Biochemist: The target is a TrmB family transcriptional regulator from Nocardia, possibly just one domain of it. The site mixes helices with loops, and nonpolar side chains with charged ones. How does a nanobody cover the greasy parts while satisfying the polar groups it takes away from water?

The target sequence is: MAFAEPEAKVLGALSTLDPSQALTARQLCRAIRLPENSIHRVLLRFSRTGLAMSTLQGPARWRCTDCGRLAITRPVYSDYVRTRP

The starting nanobody is: QVQLQESGGGLVQAGGSLRLSCAASGRTSIIGAVGWFRQAPGKEREFVATVNSLYGITVYADFVKGRFTLSRDNAKNMVYLQMNSLKPEDTAVYYCGATESNRLSTAAEAYAYWGQGTQVTVSS

Structure prediction before any mutation:
Amino acid sequence: MAFAEPEAKVLGALSTLDPSQALTARQLCRAIRLPENSIHRVLLRFSRTGLAMSTLQGPARWRCTDCGRLAITRPVYSDYVRTRP
Amino acid sequence: QVQLQESGGGLVQAGGSLRLSCAASGRTSIIGAVGWFRQAPGKEREFVATVNSLYGITVYADFVKGRFTLSRDNAKNMVYLQMNSLKPEDTAVYYCGATESNRLSTAAEAYAYWGQGTQVTVSS
């Protein structure tokens, strides 16, 4: 099953982070301009499927997992991870 | 192919503010991320903040602690670093660097294009 556009945007944005960094849902909302409730739904789905994970303390901060990074680097998703060459 | 020019550095007293500018020219469409780094005498170049063009996501070094704000104006190919609550330990030459990747790297080695730097001196 391929990612829907909201899913590709969320995972694409997370995949640009350095491994030591994470974003809140609000920061993602500002970055990809989707409603925050939509972003929360995508993030929870990715958590259940192992593509993203959140911090345990404070406001949840999200990062992609190695599986998530591998999934979003497929050529069909290149527009979500690269500026054109 | 990409030229960067920093400006806005100077001498300021502790607690003061400065705004640094990084003007990009040349083949600016290839820029994926622009970052600020700083270098004090006898030290290695230290990550300050970076932003990617694809999503506009900004990340900061821990020592910033909300004192600096990175912003950009894509129409003008400008990146700004607003520095508030400056401390003597912020004294350094500040460099803007650019890379073609959208990865928000904190490592200077990831950035291929560099400006000449602008001196920031914070007196006590």

Structural biologist: Every structure and outcome we discuss is computed, not measured. Numbering runs sequentially along each chain, with no antibody scheme.

At the start, the binder's CDR2 lays L54, Y55 and I57 against the target, while N52 hydrogen-bonds to target T16. From CDR3, L104 makes a backbone hydrogen bond with that same threonine, and N102 bonds to target T83. Each trial changes one binder residue in the best design so far, the incumbent.

Biochemist: Does Y55F, in CDR2, leave the binder's affinity intact?

Structural biologist: No, predicted affinity drops sharply. The tyrosine rests against target G12, A13, T16, I32 and Y80 and hydrogen-bonds to the Y80 backbone. Phenylalanine keeps the ring but lacks the hydroxyl, and the variant has no reliable modelled placement. I infer that the hydroxyl helps anchor the loop.

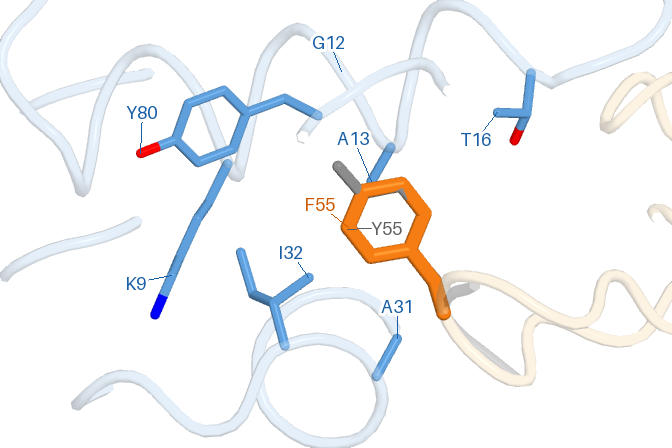
Y55F near target G12, A13, T16, I32 and Y80, with the old side chain gray, the new one orange and target residues blue. The close-ups each come from a single predicted structure, whose polar contacts are dashed; some don't hold up in repeat predictions, and the text doesn't count them.

Biochemist: Suppose V59S were introduced in CDR2. What would happen to binding?

Structural biologist: It is predicted to improve. Valine leans on target Q21, whereas serine only grazes it. However, the backbone of binder T58 now hydrogen-bonds to Q21, and binder I57 reaches target L17. A smaller, polar side chain may let the neighboring residues settle closer. This variant becomes the incumbent.

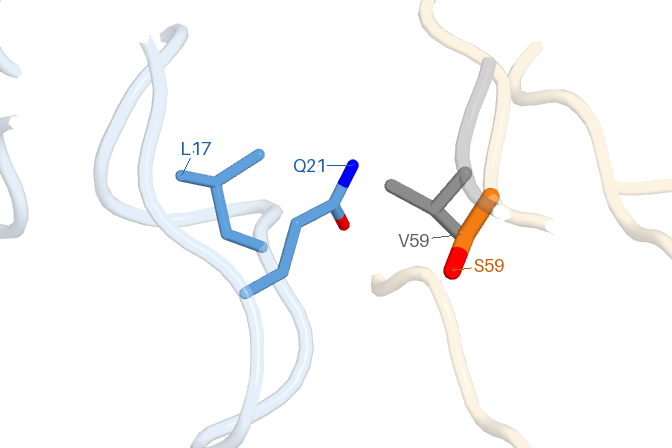
V59S with target L17 and Q21.

Biochemist: Is the interaction likely to be reinforced by G56D, in the same loop?

Structural biologist: No, the prediction has it undermined. Neither residue makes a lasting target contact. Binder I31 and N102 gain hydrogen bonds to target R82, but binder L54 comes off target V81 and R82, and binder R103 leaves target T16. Glycine may permit a turn that aspartate distorts.

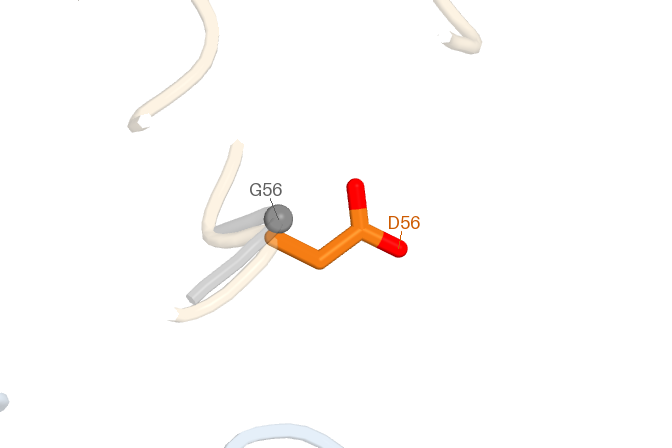
G56D, with no target residue close enough to be drawn.

Biochemist: Does S29T, in CDR1, give better affinity than the incumbent has?

Structural biologist: No, computed affinity is about equal. Serine sits against P85, the target's last residue, while threonine just brushes target T83, R84 and P85. This peripheral contact seems to matter little, and S29 stays.

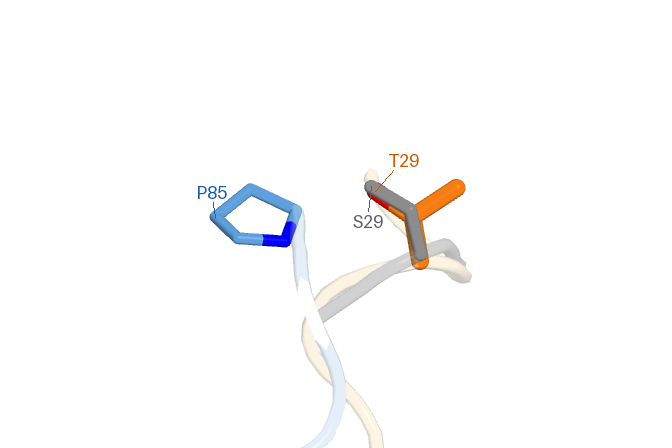
S29T beside target P85.

Biochemist: Does Y55K improve binding?

Structural biologist: No, it makes predicted binding much worse, and the model finds no convincing arrangement for the complex. Lysine replaces the flat ring against target G12, A13, T16 and I32 with a flexible, charged chain. It probably reproduces neither that packing nor the bond to the target's Y80 backbone.

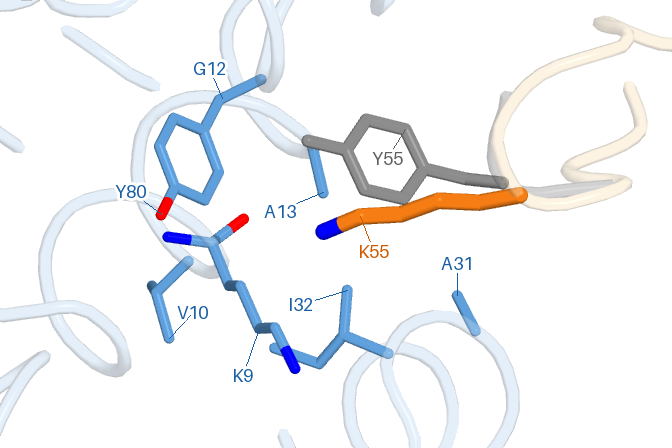
Y55K laid onto the earlier design's pose, near target K9, G12, A13, I32 and Y80.

Biochemist: Does the I57P variant show enhanced affinity over the incumbent?

Structural biologist: No, expected affinity is greatly diminished. This CDR2 isoleucine covers a hydrophobic patch made of target A13, L17, L23 and A31. With proline, the binder cannot be placed with confidence. Proline has less reach and constrains the backbone, and either could be responsible.

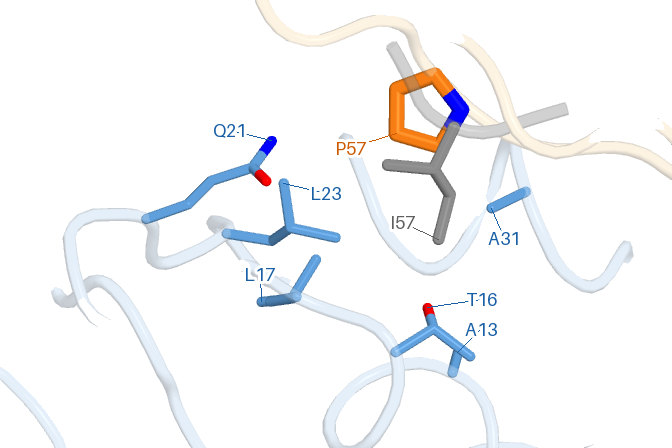
I57P laid onto the earlier design's pose, near target A13, L17, L23 and A31.

Biochemist: Does S53L, also in CDR2, leave affinity intact?

Structural biologist: Yes, predicted affinity is essentially intact. Serine skims target T83, and leucine finds no consistent partner. The backbones of binder I30, I31 and E100 gain hydrogen bonds to target R82. Meanwhile binder L54 loses target V81 and R82, and binder L104 loses target L17. Gains and losses may cancel, and the incumbent stands.

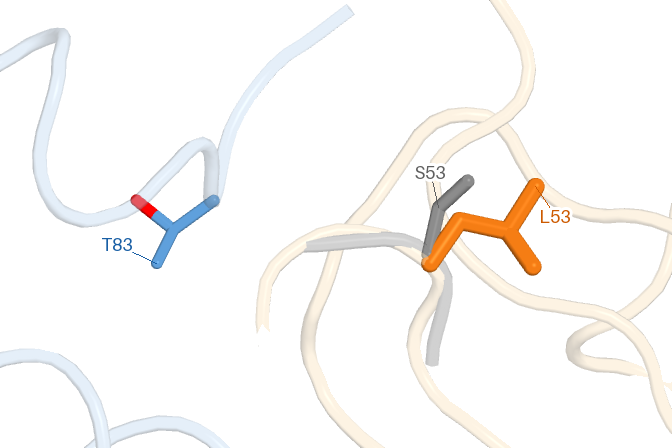
S53L beside target T83.

Biochemist: Suppose G32W were introduced in CDR1. What would happen?

Structural biologist: Binding is expected to weaken greatly. The binder's glycine hardly meets target T83, while tryptophan presses against target V81 and R82. Yet binder I57 loses target A13, and binder R103 loses target T16. The bulky indole may tilt the nanobody, adding local contact at the expense of the overall fit.

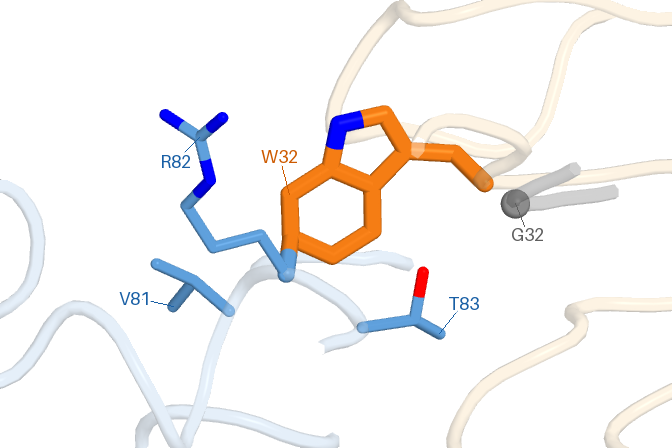
G32W with target V81, R82 and T83.

Biochemist: Is the interaction likely to be reinforced by L54V, in CDR2?

Structural biologist: No, it is predicted to be badly undermined. Leucine spans target Y80, V81 and R82, and valine retains only R82. Both are hydrophobic, but valine is shorter and branches nearer the backbone, so reach and shape appear to matter.

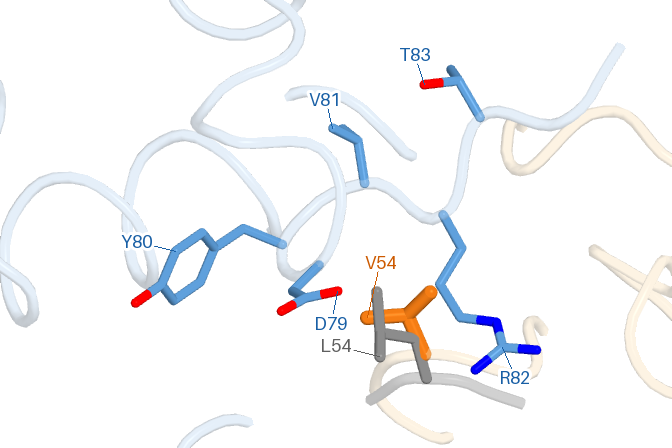
L54V near target Y80, V81 and R82.

Biochemist: Does L54P give better affinity than the incumbent has?

Structural biologist: No, modelled affinity is poorer. Proline holds none of leucine's contacts with target Y80, V81 and R82, and binder R103 loses target T16. Binder N102 does move against target R82 and bond to its backbone. That may explain why the loss is smaller than with valine.

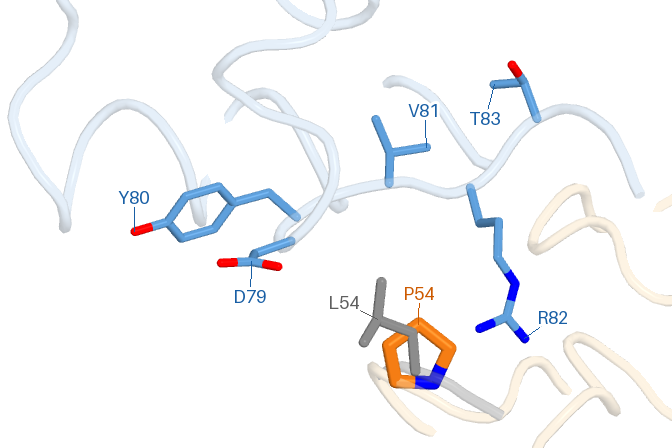
L54P near target Y80, V81 and R82.

Biochemist: Does Y55F improve binding now that the binder carries S59?

Structural biologist: No, predicted binding is again much worse. This time there is a structure to interpret. Phenylalanine lies against target G12, A13, T16, I32 and Y80, but the hydrogen bond to the Y80 backbone is gone. Binder I57 and L104 both lose target L17, although binder N102 gains a bond to the target's V81 backbone. The ring still fits, which suggests that packing alone is insufficient without the hydroxyl.

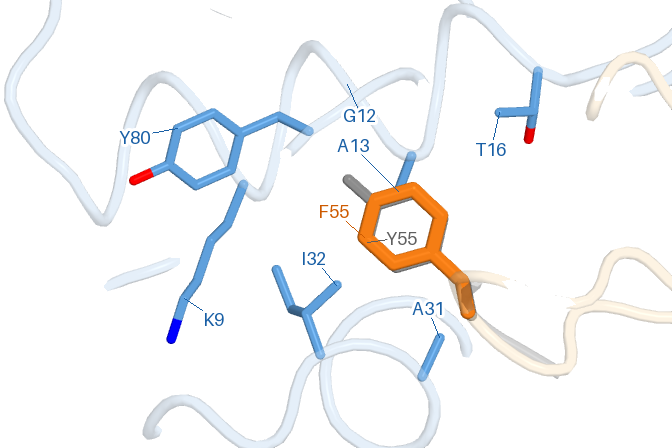
Y55F with target G12, A13, T16, I32 and Y80.

Biochemist: Does the Y55E variant show enhanced affinity over the incumbent?

Structural biologist: No, computed affinity is severely diminished, and no dependable binding mode emerges. Glutamate lacks the ring that meets target G12, A13, T16 and I32, and its carboxylate cannot donate a hydrogen bond as the hydroxyl can. Taken with phenylalanine and lysine, this suggests that the position needs both features of tyrosine.

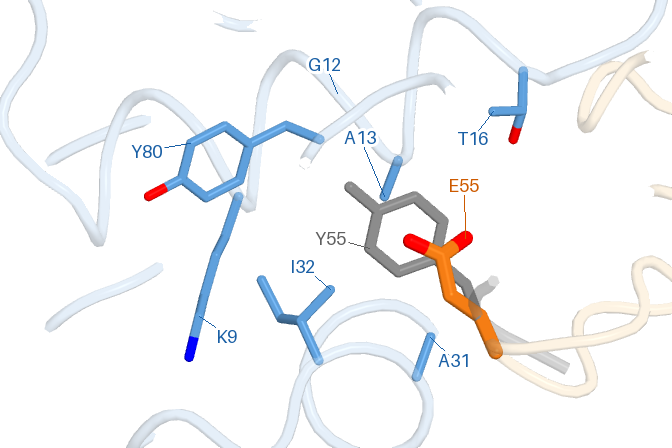
Y55E laid onto the earlier design's pose, near target K9, G12, A13, I32 and Y80.

Biochemist: Does S29A leave affinity intact?

Structural biologist: Yes, it is intact in the prediction. Alanine touches target P85 just as serine does, so the hydroxyl here seems dispensable. With nothing gained, the incumbent keeps its serine.

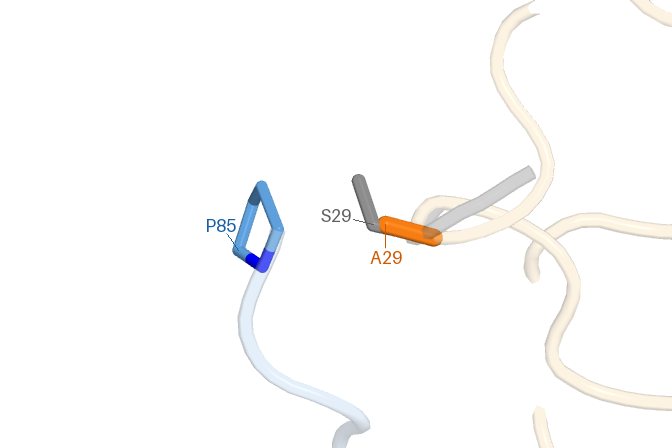
S29A beside target P85.

Biochemist: Suppose I57T were introduced. What would happen to binding?

Structural biologist: It is predicted to weaken greatly. Isoleucine covers target A13, L17, L23 and A31, while threonine only glances off the last three. Binder L54 also loses target V81 and R82, and binder L104 loses target L17, despite new contacts between binder N102 and target R82. Threonine keeps the branching but is smaller and polar. Like proline, it probably offers too little nonpolar surface for this patch.

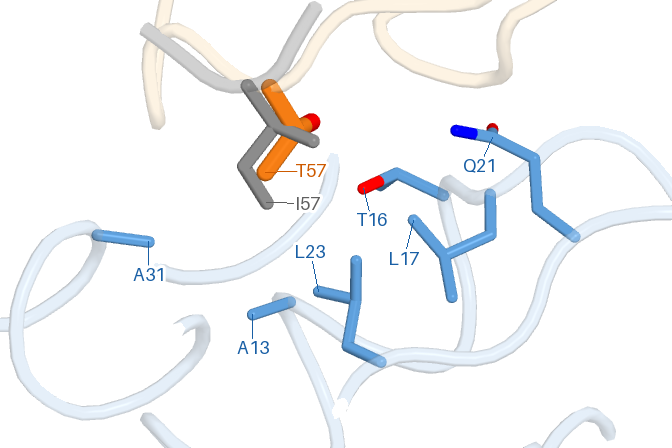
I57T near target A13, L17, L23 and A31.

Biochemist: Is the interaction likely to be reinforced by L54D?

Structural biologist: No, it is expected to be undermined. Aspartate forms a salt bridge with target R82, but gives up leucine's packing across target Y80, V81 and R82. Binder N102 gains contacts with V81 and R82, while binder L104 loses target L17. Water competes for charged groups, so the ion pair may not repay the lost packing. As with proline, N102 may soften the loss.

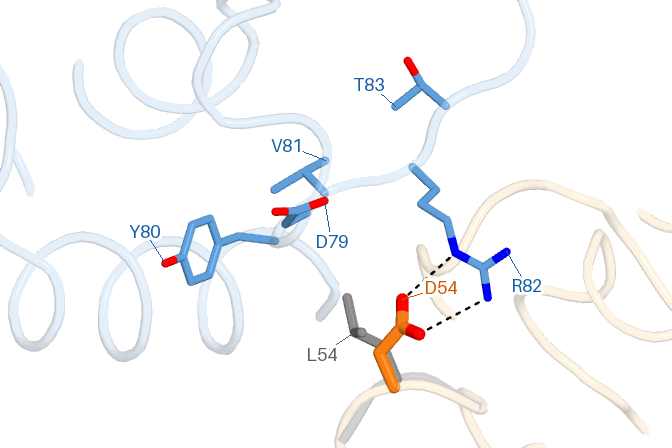
L54D with target Y80, V81 and R82.

Biochemist: Does I31H, in CDR1, give better affinity than the incumbent has?

Structural biologist: Yes, predicted affinity is better. The binder's isoleucine scarcely reaches target T83, whereas the backbone of H31 hydrogen-bonds to it. Binder N102 gains a bond to the target's V81 backbone, and the backbone of binder T106 gains one to target D18, though binder L104 loses target L17. The benefit seems to come from how the loops sit, since these contacts don't reveal a role for the imidazole itself. The new incumbent carries I31H+V59S.

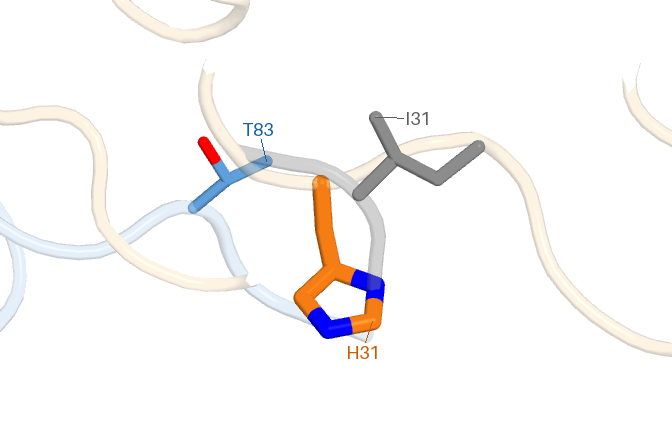
I31H beside target T83.

Biochemist: Does S59V improve binding in this background?

Structural biologist: No, it makes modelled binding worse. Restoring valine restores the packing on target Q21, which serine hardly touches. But binder T106 loses its backbone bond to target D18, and binder R103 no longer rests on target R69. Serine is thus favored with either residue at binder position 31, apparently through effects on other contacts, and it stays.

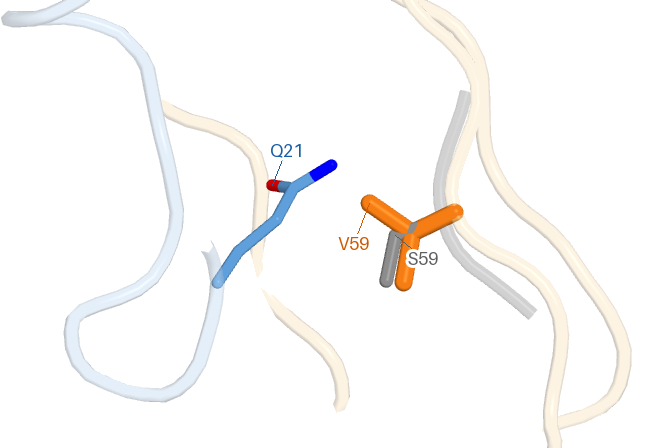
S59V beside target Q21.

Biochemist: Which design comes out best overall?

Structural biologist: The one with I31H+V59S. It is predicted to bind far better than the starting nanobody, and its interface is modelled with confidence.

Its sequence is: QVQLQESGGGLVQAGGSLRLSCAASGRTSIHGAVGWFRQAPGKEREFVATVNSLYGITSYADFVKGRFTLSRDNAKNMVYLQMNSLKPEDTAVYYCGATESNRLSTAAEAYAYWGQGTQVTVSS

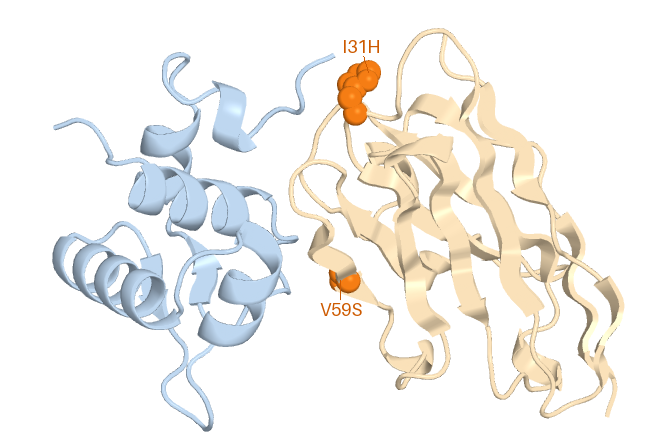
The whole final complex, with the target pale blue, the binder pale orange and the side chains that differ from the start as orange spheres.

Biochemist: So what does this target want from a binder?

Structural biologist: The predictions favor an interface carried by three CDR2 side chains. Position 55 wants tyrosine, with its ring against target G12, A13, T16 and I32 and a hydrogen bond to the Y80 backbone. Position 57 wants isoleucine's nonpolar bulk over target A13, L17, L23 and A31. Position 54 wants leucine's reach across target Y80, V81 and R82.

Around that core, they favor serine over valine at binder position 59 and histidine over isoleucine at 31. Both come with new hydrogen bonds involving backbone, to target Q21 in the first case and to T83, V81 and D18 in the second. Binder N52 and L104 also bond to target T16, though no trial substitutes them. Binder positions 29 and 53 tolerate the substitutions tried.

The predictions argue against shortening the core side chains, or putting charge or proline in their place, and against tryptophan for binder G32 or aspartate for binder G56. On this target, a new contact, even a salt bridge, is worth having only if the rest of the interface still fits.